A nanobody against ribosomal protein uL10

The surface covered by this nanobody was formed by two helices and their adjoining loops on the large ribosomal subunit protein uL10 from Synergistota. It mixed acidic and basic side chains with small nonpolar ones. Every structure and outcome here was computed rather than measured.

The target sequence: MPTKAKEQSVEQLVEMLGRSDGVFICEYRGLTVKKMTDIRSRVRKAGGEMKVAKNTLMRLALQRVGMPTVDPYEQGPNVYVFAYGDVAAVAKALRDYSKEKGNEALIIKGGVMGKDLLNKDQVMAIADLPSKEVLIAQVVGTIAAPLRGLVTVLSGPARGLVTCLSQIKDKKENAA

The starting nanobody: EVQLVESGGGLVQAGGSLRLSCVASGIGASLIVMAWYRQPPGNERDWVATITRRGTGYADSVKGRFTVSRDNAKNTLYLQMNSLEPEDTATYYCWDQRRKIWGQGTLVTVSS

Predicted complex (target, then binder):
Amino acid sequence: MPTKAKEQSVEQLVEMLGRSDGVFICEYRGLTVKKMTDIRSRVRKAGGEMKVAKNTLMRLALQRVGMPTVDPYEQGPNVYVFAYGDVAAVAKALRDYSKEKGNEALIIKGGVMGKDLLNKDQVMAIADLPSKEVLIAQVVGTIAAPLRGLVTVLSGPARGLVTCLSQIKDKKENAA
Amino acid sequence: EVQLVESGGGLVQAGGSLRLSCVASGIGASLIVMAWYRQPPGNERDWVATITRRGTGYADSVKGRFTVSRDNAKNTLYLQMNSLEPEDTATYYCWDQRRKIWGQGTLVTVSS
């Protein structure tokens, strides 16, 4: 039975998960407070939120919402990055930050979209997808109806998209 | 301001069923992250079930017997309780987790 304080923490994580379209898992040790504040700001601007949370409490929260647990990524402390709507924009913010000089301590471990676990390479590939806002603008400029159809395709076949991105990664590796 | 009103509680024999309702009313009422809790007599509130657009989850003590659902058009959260046991006797509360709002509760008494 969780204590009252632990129950409140799990409830907060459940609320964040319930609003999210994707979650990324990152190592953050070695980042200064200034650098951590900077990445939080960039994630917020991309439509996400970062939260340092105990892995055991996040596991409980994932179970409460019926999402997969993230067992492969539970080695060491994590910051969890919640994407609210534009998953690609949040992934891009994390990737771009991690590649800037001096920011190597931010390490993307993986993520969760829908019912699927993602590895680091899959998260990096998601960062290259068009932003939700760009997709909306293209669709609205052509036909007003299809944001919901496009979101359904991305949500429904997230596993298929992840498989496709893995195949592209494998091709790039073989071509080297 | 959003208000939550539970209904559907009552006295039921062990093995029976009840369906609880929780109606959310007020400006901005929506059922994004909702839960059921229960408070057995003389005890603290315990989590029962959660529903979000990502899925549902249940406490181990009620898995397979209880089903949470919602009707967003009516802003109503439901808890279908089957195979009730005397240990399920409690006041059941609807919880809007985003707004941190409790309903007033509805009493369920399960007799042996």
């Amino acid at each position: 039975m969780p204590t009252k304080a632990k129950e409140q923490s799990v409830e907060q994580l459940v609320e964040m998960l319930g609003r999210s379209d994707g979650v990324f898992i990152c190592e953050y040790r070695g980042l200064t407070v200034k650098k951590m504040t900077d990445i939080r700001s960039r994630v917020r601007k991309a439509g996400g939120e970062m939260k340092v949370a105990k892995n055991t409490l996040m596991r409980l929260a994932l179970q409460r919402v019926g999402m997969p647990t993230v067992d492969p990524y539970e080695q060491g402390p994590n910051v969890y990055v919640f994407a609210y709507g534009d998953v690609a924009a949040v992934a891009k913010a994390l990737r771009d930050y991690s590649k800037e000089k001096g920011n190597e301590a931010l390490i993307i471990k993986g993520g969760v979209m829908g019912k699927d676990l993602l590895n680091k390479d899959q998260v990096m590939a998601i960062a290259d997808l068009p932003s939700k806002e760009v997709l909306i603008a293209q669709v609205v400029g052509t036909i007003a109806a299809p944001l919901r159809g496009l979101v359904t395709v991305l949500s429904g076949p997230a596993r298929g998209l992840v498989t496709c991105l893995s195949q592209i990664k494998d091709k790039k590796e073989n071509a080297a | 301001e959003v208000q939550l009103v539970e209904s559907g509680g009552g006295l039921v024999q062990a093995g029976g069923s009840l369906r609880l309702s929780c109606v959310a009313s007020g400006i901005g009422a929506s059922l994004i992250v909702m839960a059921w809790y229960r408070q057995p007599p003389g005890n603290e509130r315990d989590w029962v079930a959660t529903i979000t657009r990502r899925g549902t989850g249940y406490a181990d003590s009620v898995k397979g017997r209880f089903t949470v659902s919602r009707d967003n058009a009516k802003n109503t959260l439901y808890l279908q309780m089957n195979s009730l046991e005397p240990e399920d006797t409690a006041t059941y509360y609807c919880w809007d987790q985003r707004r941190k709002i409790w309903g007033q509760g509805t009493l369920v008494t399960v007799s042996s």

Residues are numbered sequentially along each chain, without an antibody numbering scheme. All mutations were in the binder, and each trial was built on and compared with the best design so far, the template.

Trial 1. I32G and R53Y came together. In CDR1, I32 had grazed target G18 and R19. In CDR2, R53 had formed a salt bridge with target D21 and hydrogen bonds to the backbone of R19 and S20. On this prediction, the pair would make binding weaker. No reliable pose emerged. Losing the charge opposite D21 was a plausible cause, though the glycine may have contributed.

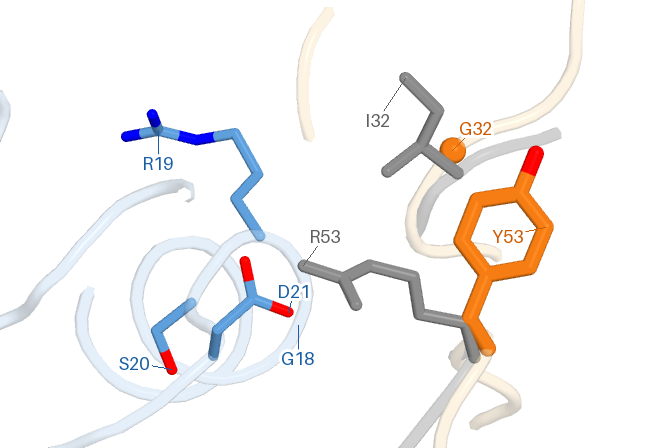
I32G and R53Y laid onto the template's pose near target G18 to D21, with old side chains gray, new ones orange and target residues blue. Throughout, dashed lines are the polar contacts of just the one model drawn; the description keeps to bonds found in a majority of the models.

Trial 2. V33T changed a CDR1 valine that rested on target V14, E15 and G18. With it, the binder was predicted to hold the target more loosely. Threonine only brushed V14 and G18, although binder T52 gained contact with target V65. The shape was almost unchanged, so a hydroxyl probably suited this patch less well than a methyl group.

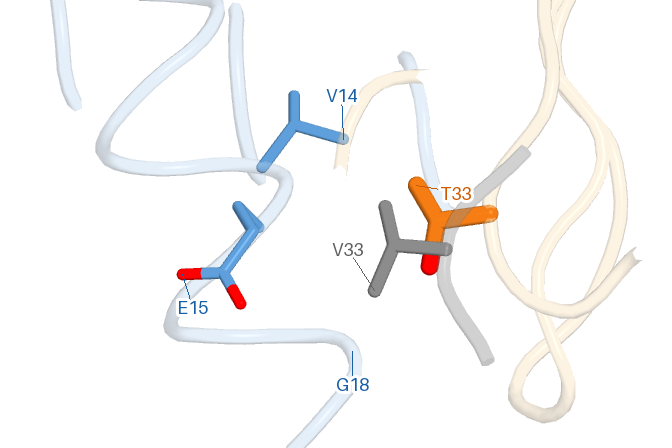
V33T beside target V14, E15 and G18.

Trial 3. R53Q and R54K replaced the arginine paired with target D21 and its neighbour, which lay against target G18 and M67. Predicted binding dropped. Q53 kept no lasting contact, while K54 touched M67 and hydrogen-bonded to the S20 backbone. Binder D46 and T52 also reached target M1 and V65, respectively, but these gains apparently did not offset the lost salt bridge.

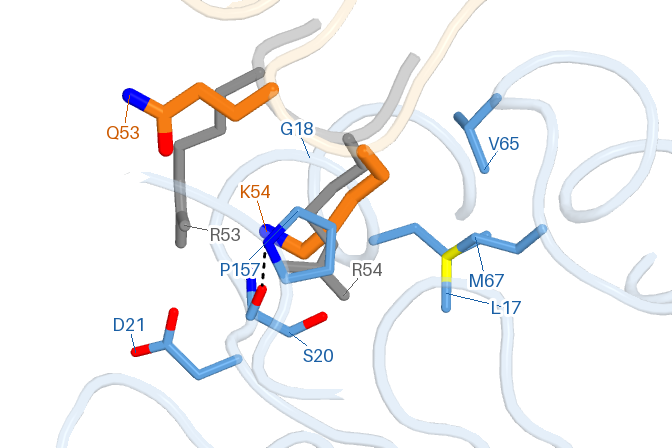
R53Q and R54K near target G18, S20, D21 and M67.

Trial 4. R54Y and G57D altered the arginine on target G18 and M67 and a CDR2 glycine whose backbone hydrogen-bonded to that of target R64. Predicted affinity was greatly reduced. The binder could not be placed with confidence, leaving no contacts to show which mutation was responsible.

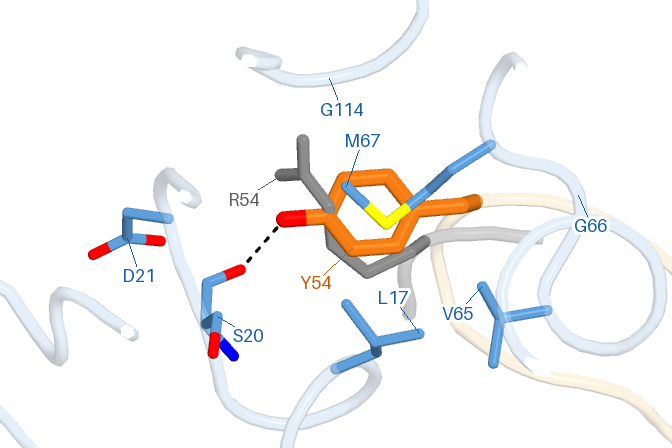
R54Y near target S20, D21, V65 and M67.

Trial 5. R53Y was paired with R98N, changing both the partner of target D21 and a CDR3 arginine lying against target E15. On this prediction, binding would be much weaker. There was no dependable pose. Each mutation removed a positive charge beside an acidic target residue, so either could have mattered.

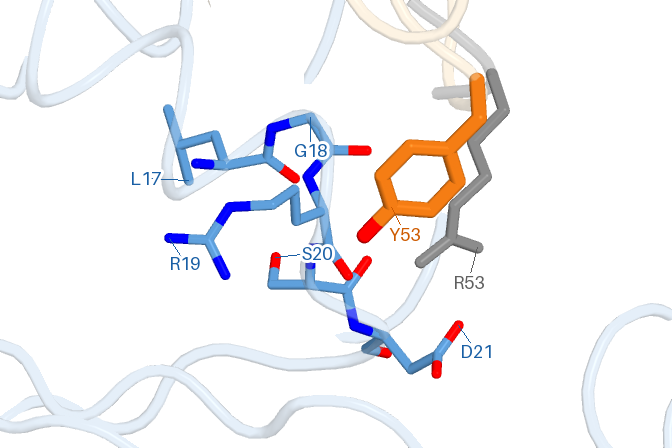
R53Y laid onto the template's pose near target G18, R19, S20 and D21.

Trial 6. R98K put lysine in place of the arginine on target E15. The variant was expected to bind more loosely. Lysine hardly reached E15, which binder Q97 now touched, while R53 lost its bond to the target's S20 backbone and R54 left target M67. Since the charge was preserved, arginine's longer reach and flat end probably mattered.

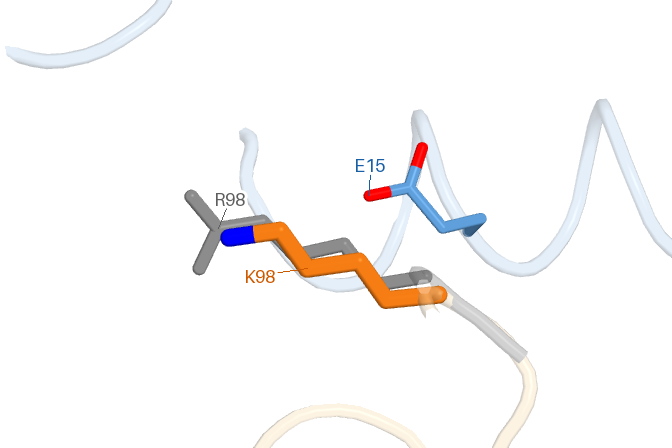
R98K beside target E15.

Trial 7. V33W and R54T replaced the valine on target V14, E15 and G18 and the arginine on target G18 and M67. Modelled binding fell sharply. No trustworthy pose was found, and the pair alone could not separate added bulk at one position from lost reach at the other.

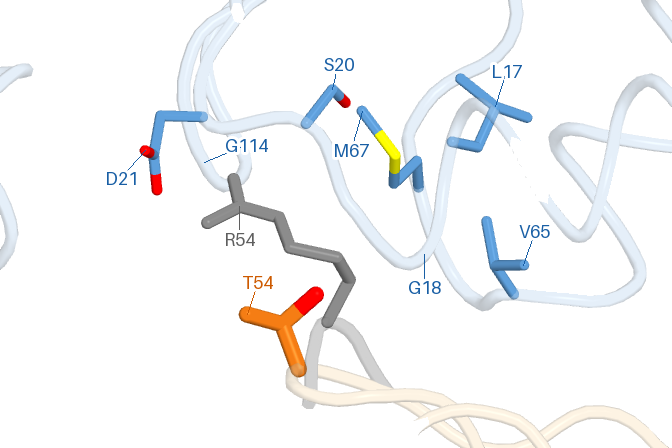
R54T laid onto the template's pose near target G18, D21 and M67.

Trial 8. V33W was then tried alone, at the same contact with target V14, E15 and G18. Predicted affinity was greatly reduced, again without a reliable pose. Tryptophan was therefore enough to disrupt the model, probably because valine already sat close against the helix, leaving no room for a double ring.

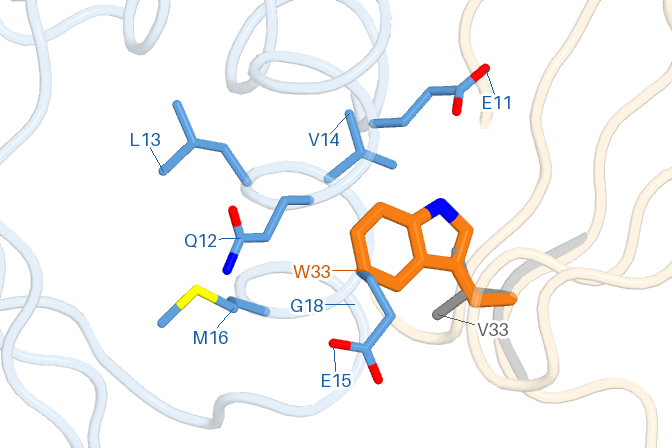
V33W laid onto the template's pose near target V14, E15 and G18.

Trial 9. R53S shortened the side chain that had reached target D21 and the R19 and S20 backbone. On this prediction, it would make binding weaker. Serine merely grazed G18, and binder V33 lost target E15, while D46 gained target M1. This single mutation supported the value of a long, positive side chain at 53. Nothing had yet displaced the starting design as template.

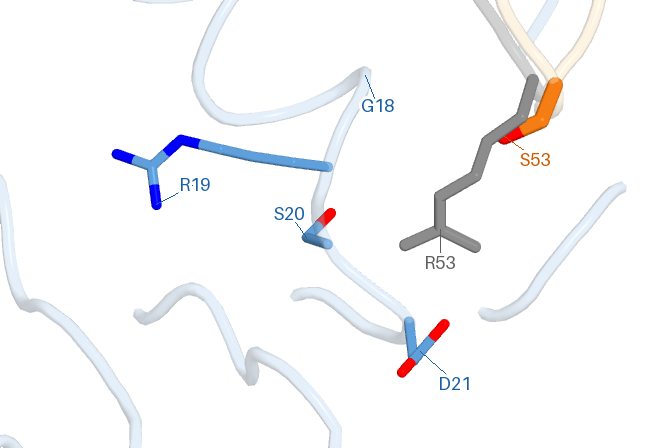
R53S near target G18, R19, S20 and D21.

Trial 10. T52I and Q97F came together. In CDR2, T52 had rested on target G18. In CDR3, Q97 had touched target E11 and V14 and hydrogen-bonded to the E11 backbone. The variant was predicted to bind more tightly and became the template. I52 covered G18 and V65, and F97 lay across E11, V14 and E15. Binder V33 lost E15, and R53 lost its hydrogen bonds to the target backbone. Broader nonpolar contact probably outweighed these losses, though neither mutation could be credited alone.

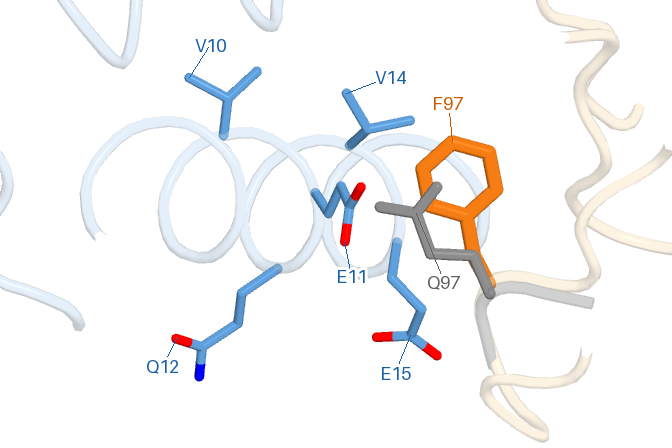
Q97F beside target E11, V14 and E15.

Trial 11. R53K and R54H changed two arginines that now did little: R53 only skimmed target G18, and R54 had no consistent contact. Predicted binding rose, and both mutations were carried forward. K53 formed a salt bridge with D21, lay against R19 and made a backbone hydrogen bond with G18. H54 touched D21 and hydrogen-bonded to it. Together they seemed to anchor the loop on that aspartate again.

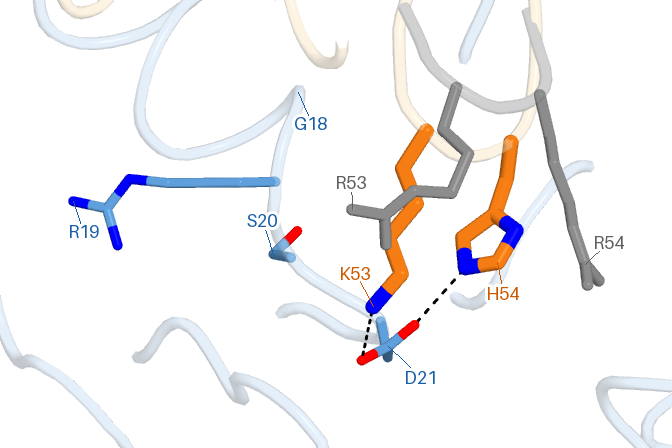
R53K and R54H near target G18, R19, S20 and D21.

Trial 12. G57D was tried alone, where the glycine now lightly touched target R64, V65 and G66. Predicted affinity was greatly reduced. Aspartate pressed against G66, and framework residue W47 lost its contact with target R64. Despite that nearby arginine, no salt bridge formed, suggesting that a carboxylate fitted poorly so close to the target backbone.

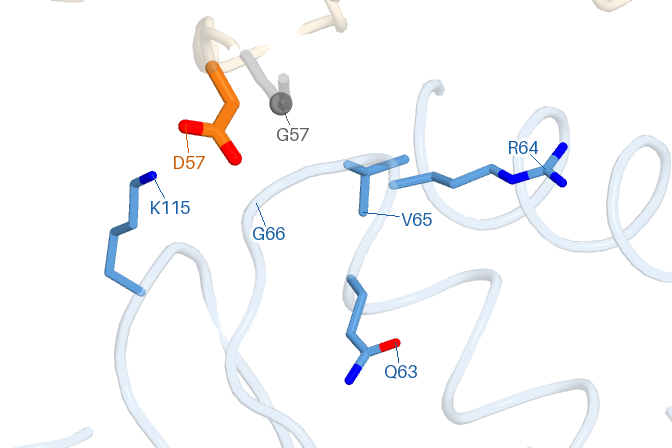
G57D near target R64, V65 and G66.

Trial 13. G57S changed the same glycine at the edge of target R64, V65 and G66. On this prediction, it would make binding stronger, and the variant became the template. Serine hydrogen-bonded to the R64 backbone. Being small and neutral, it could probably make that bond without displacing its neighbours.

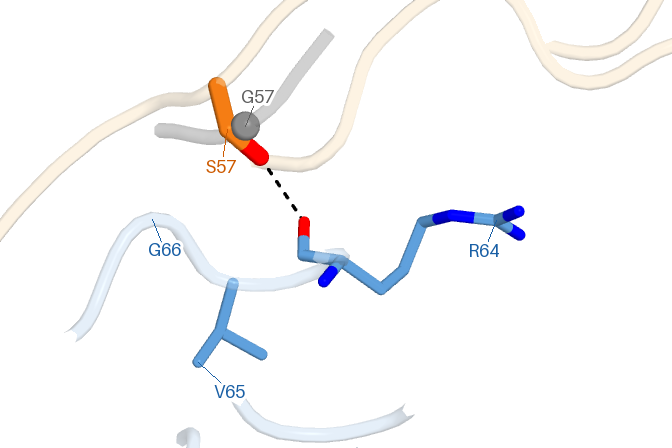
G57S near target R64, V65 and G66.

Trial 14. I52T returned threonine to the position where isoleucine covered target G18 and V65. The binder was predicted to hold more loosely. Threonine kept only G18. Binder K53 traded its backbone bond with G18 for bonds to the R19 and S20 backbone, H54 bonded to the backbone of target L17, and I32 and V33 lost R19. Isoleucine thus mattered in its own right, probably by filling the space between the helices better.

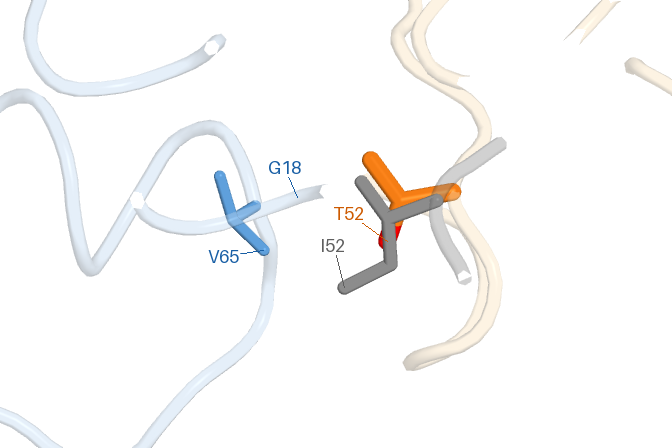
I52T beside target G18 and V65.

Trial 15. S57R and F97K replaced the serine bonded to the target's R64 backbone and the ring lying over target E11, V14 and E15. Modelled binding dropped steeply, and no convincing pose remained. Crowding at 57 or lost nonpolar contact at 97 could explain it. Any attraction between lysine and the glutamates was apparently insufficient.

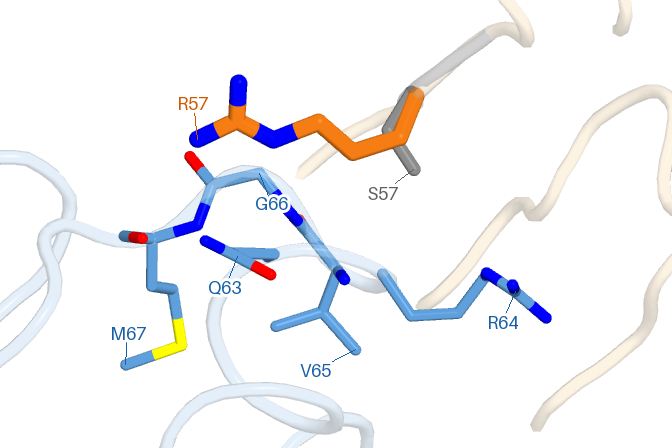
S57R laid onto the template's pose near target R64, V65 and G66.

Trial 16. T50K and S57Y changed a CDR2 threonine that grazed target R64 and the serine bonded to that residue's backbone. Predicted affinity was greatly reduced. K50 bonded to the R64 backbone, and Y57 bonded to the V65 backbone while touching V65 and G66. However, binder V33 lost target V14, and W47 lost R64. The larger side chains may have levered the binder away from its established contacts.

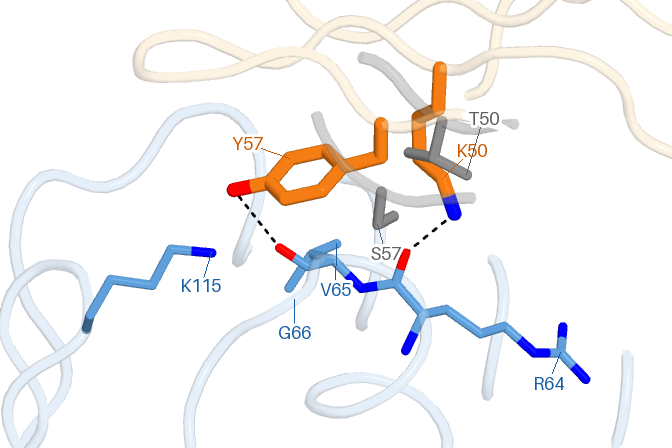
T50K and S57Y near target R64, V65 and G66.

Trial 17. V33H replaced the valine now nestled against target V14, E15, G18 and R19. On this prediction, it would make binding much weaker. No reliable pose emerged. Histidine was both larger and more polar than valine, and the tryptophan and threonine variants suggested that either property could hurt here.

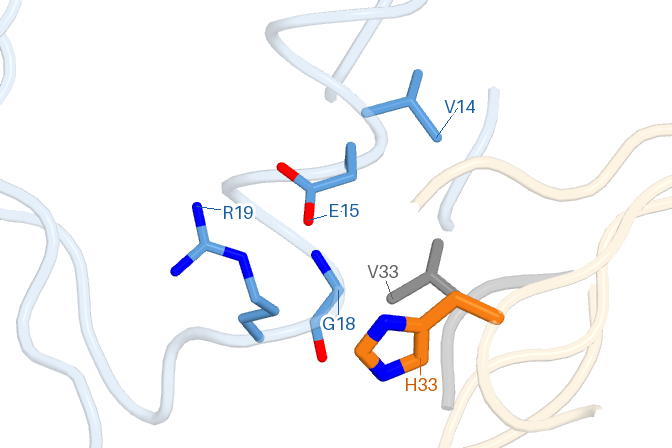
V33H near target V14, E15, G18 and R19.

The best design came from trial 13 and carried T52I, R53K, R54H, G57S and Q97F. Its modelled interface was confident, and its predicted binding was far better than at the start.

The final sequence: EVQLVESGGGLVQAGGSLRLSCVASGIGASLIVMAWYRQPPGNERDWVATIIKHGTSYADSVKGRFTVSRDNAKNTLYLQMNSLEPEDTATYYCWDFRRKIWGQGTLVTVSS

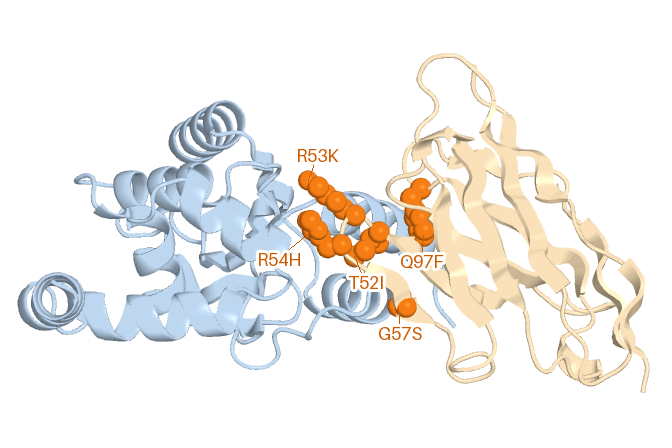
The final complex, with the target pale blue, the binder pale orange and the side chains that differ from the start as orange spheres.

For this target, the predictions favored nonpolar side chains of the right size along the helices: valine at binder position 33 over target V14 to R19, isoleucine at 52 between G18 and V65, and phenylalanine at 97 across E11, V14 and E15, although that ring was never tested alone. Binder I32 on R19 and W47 on R64 completed the packing. They also favored a positive side chain at 53 facing target D21, best as lysine with histidine at 54, along with arginine at 98 against E15 and a small, neutral serine at 57 bonding to the R64 backbone.

The predictions argued against rings or polar groups at 33, threonine at 52, uncharged residues at 53, lysine at 98 and aspartate at 57. Bulky residues at 57 also fared badly, though only in pairs. New hydrogen bonds were a poor trade where they cost the close packing already in place.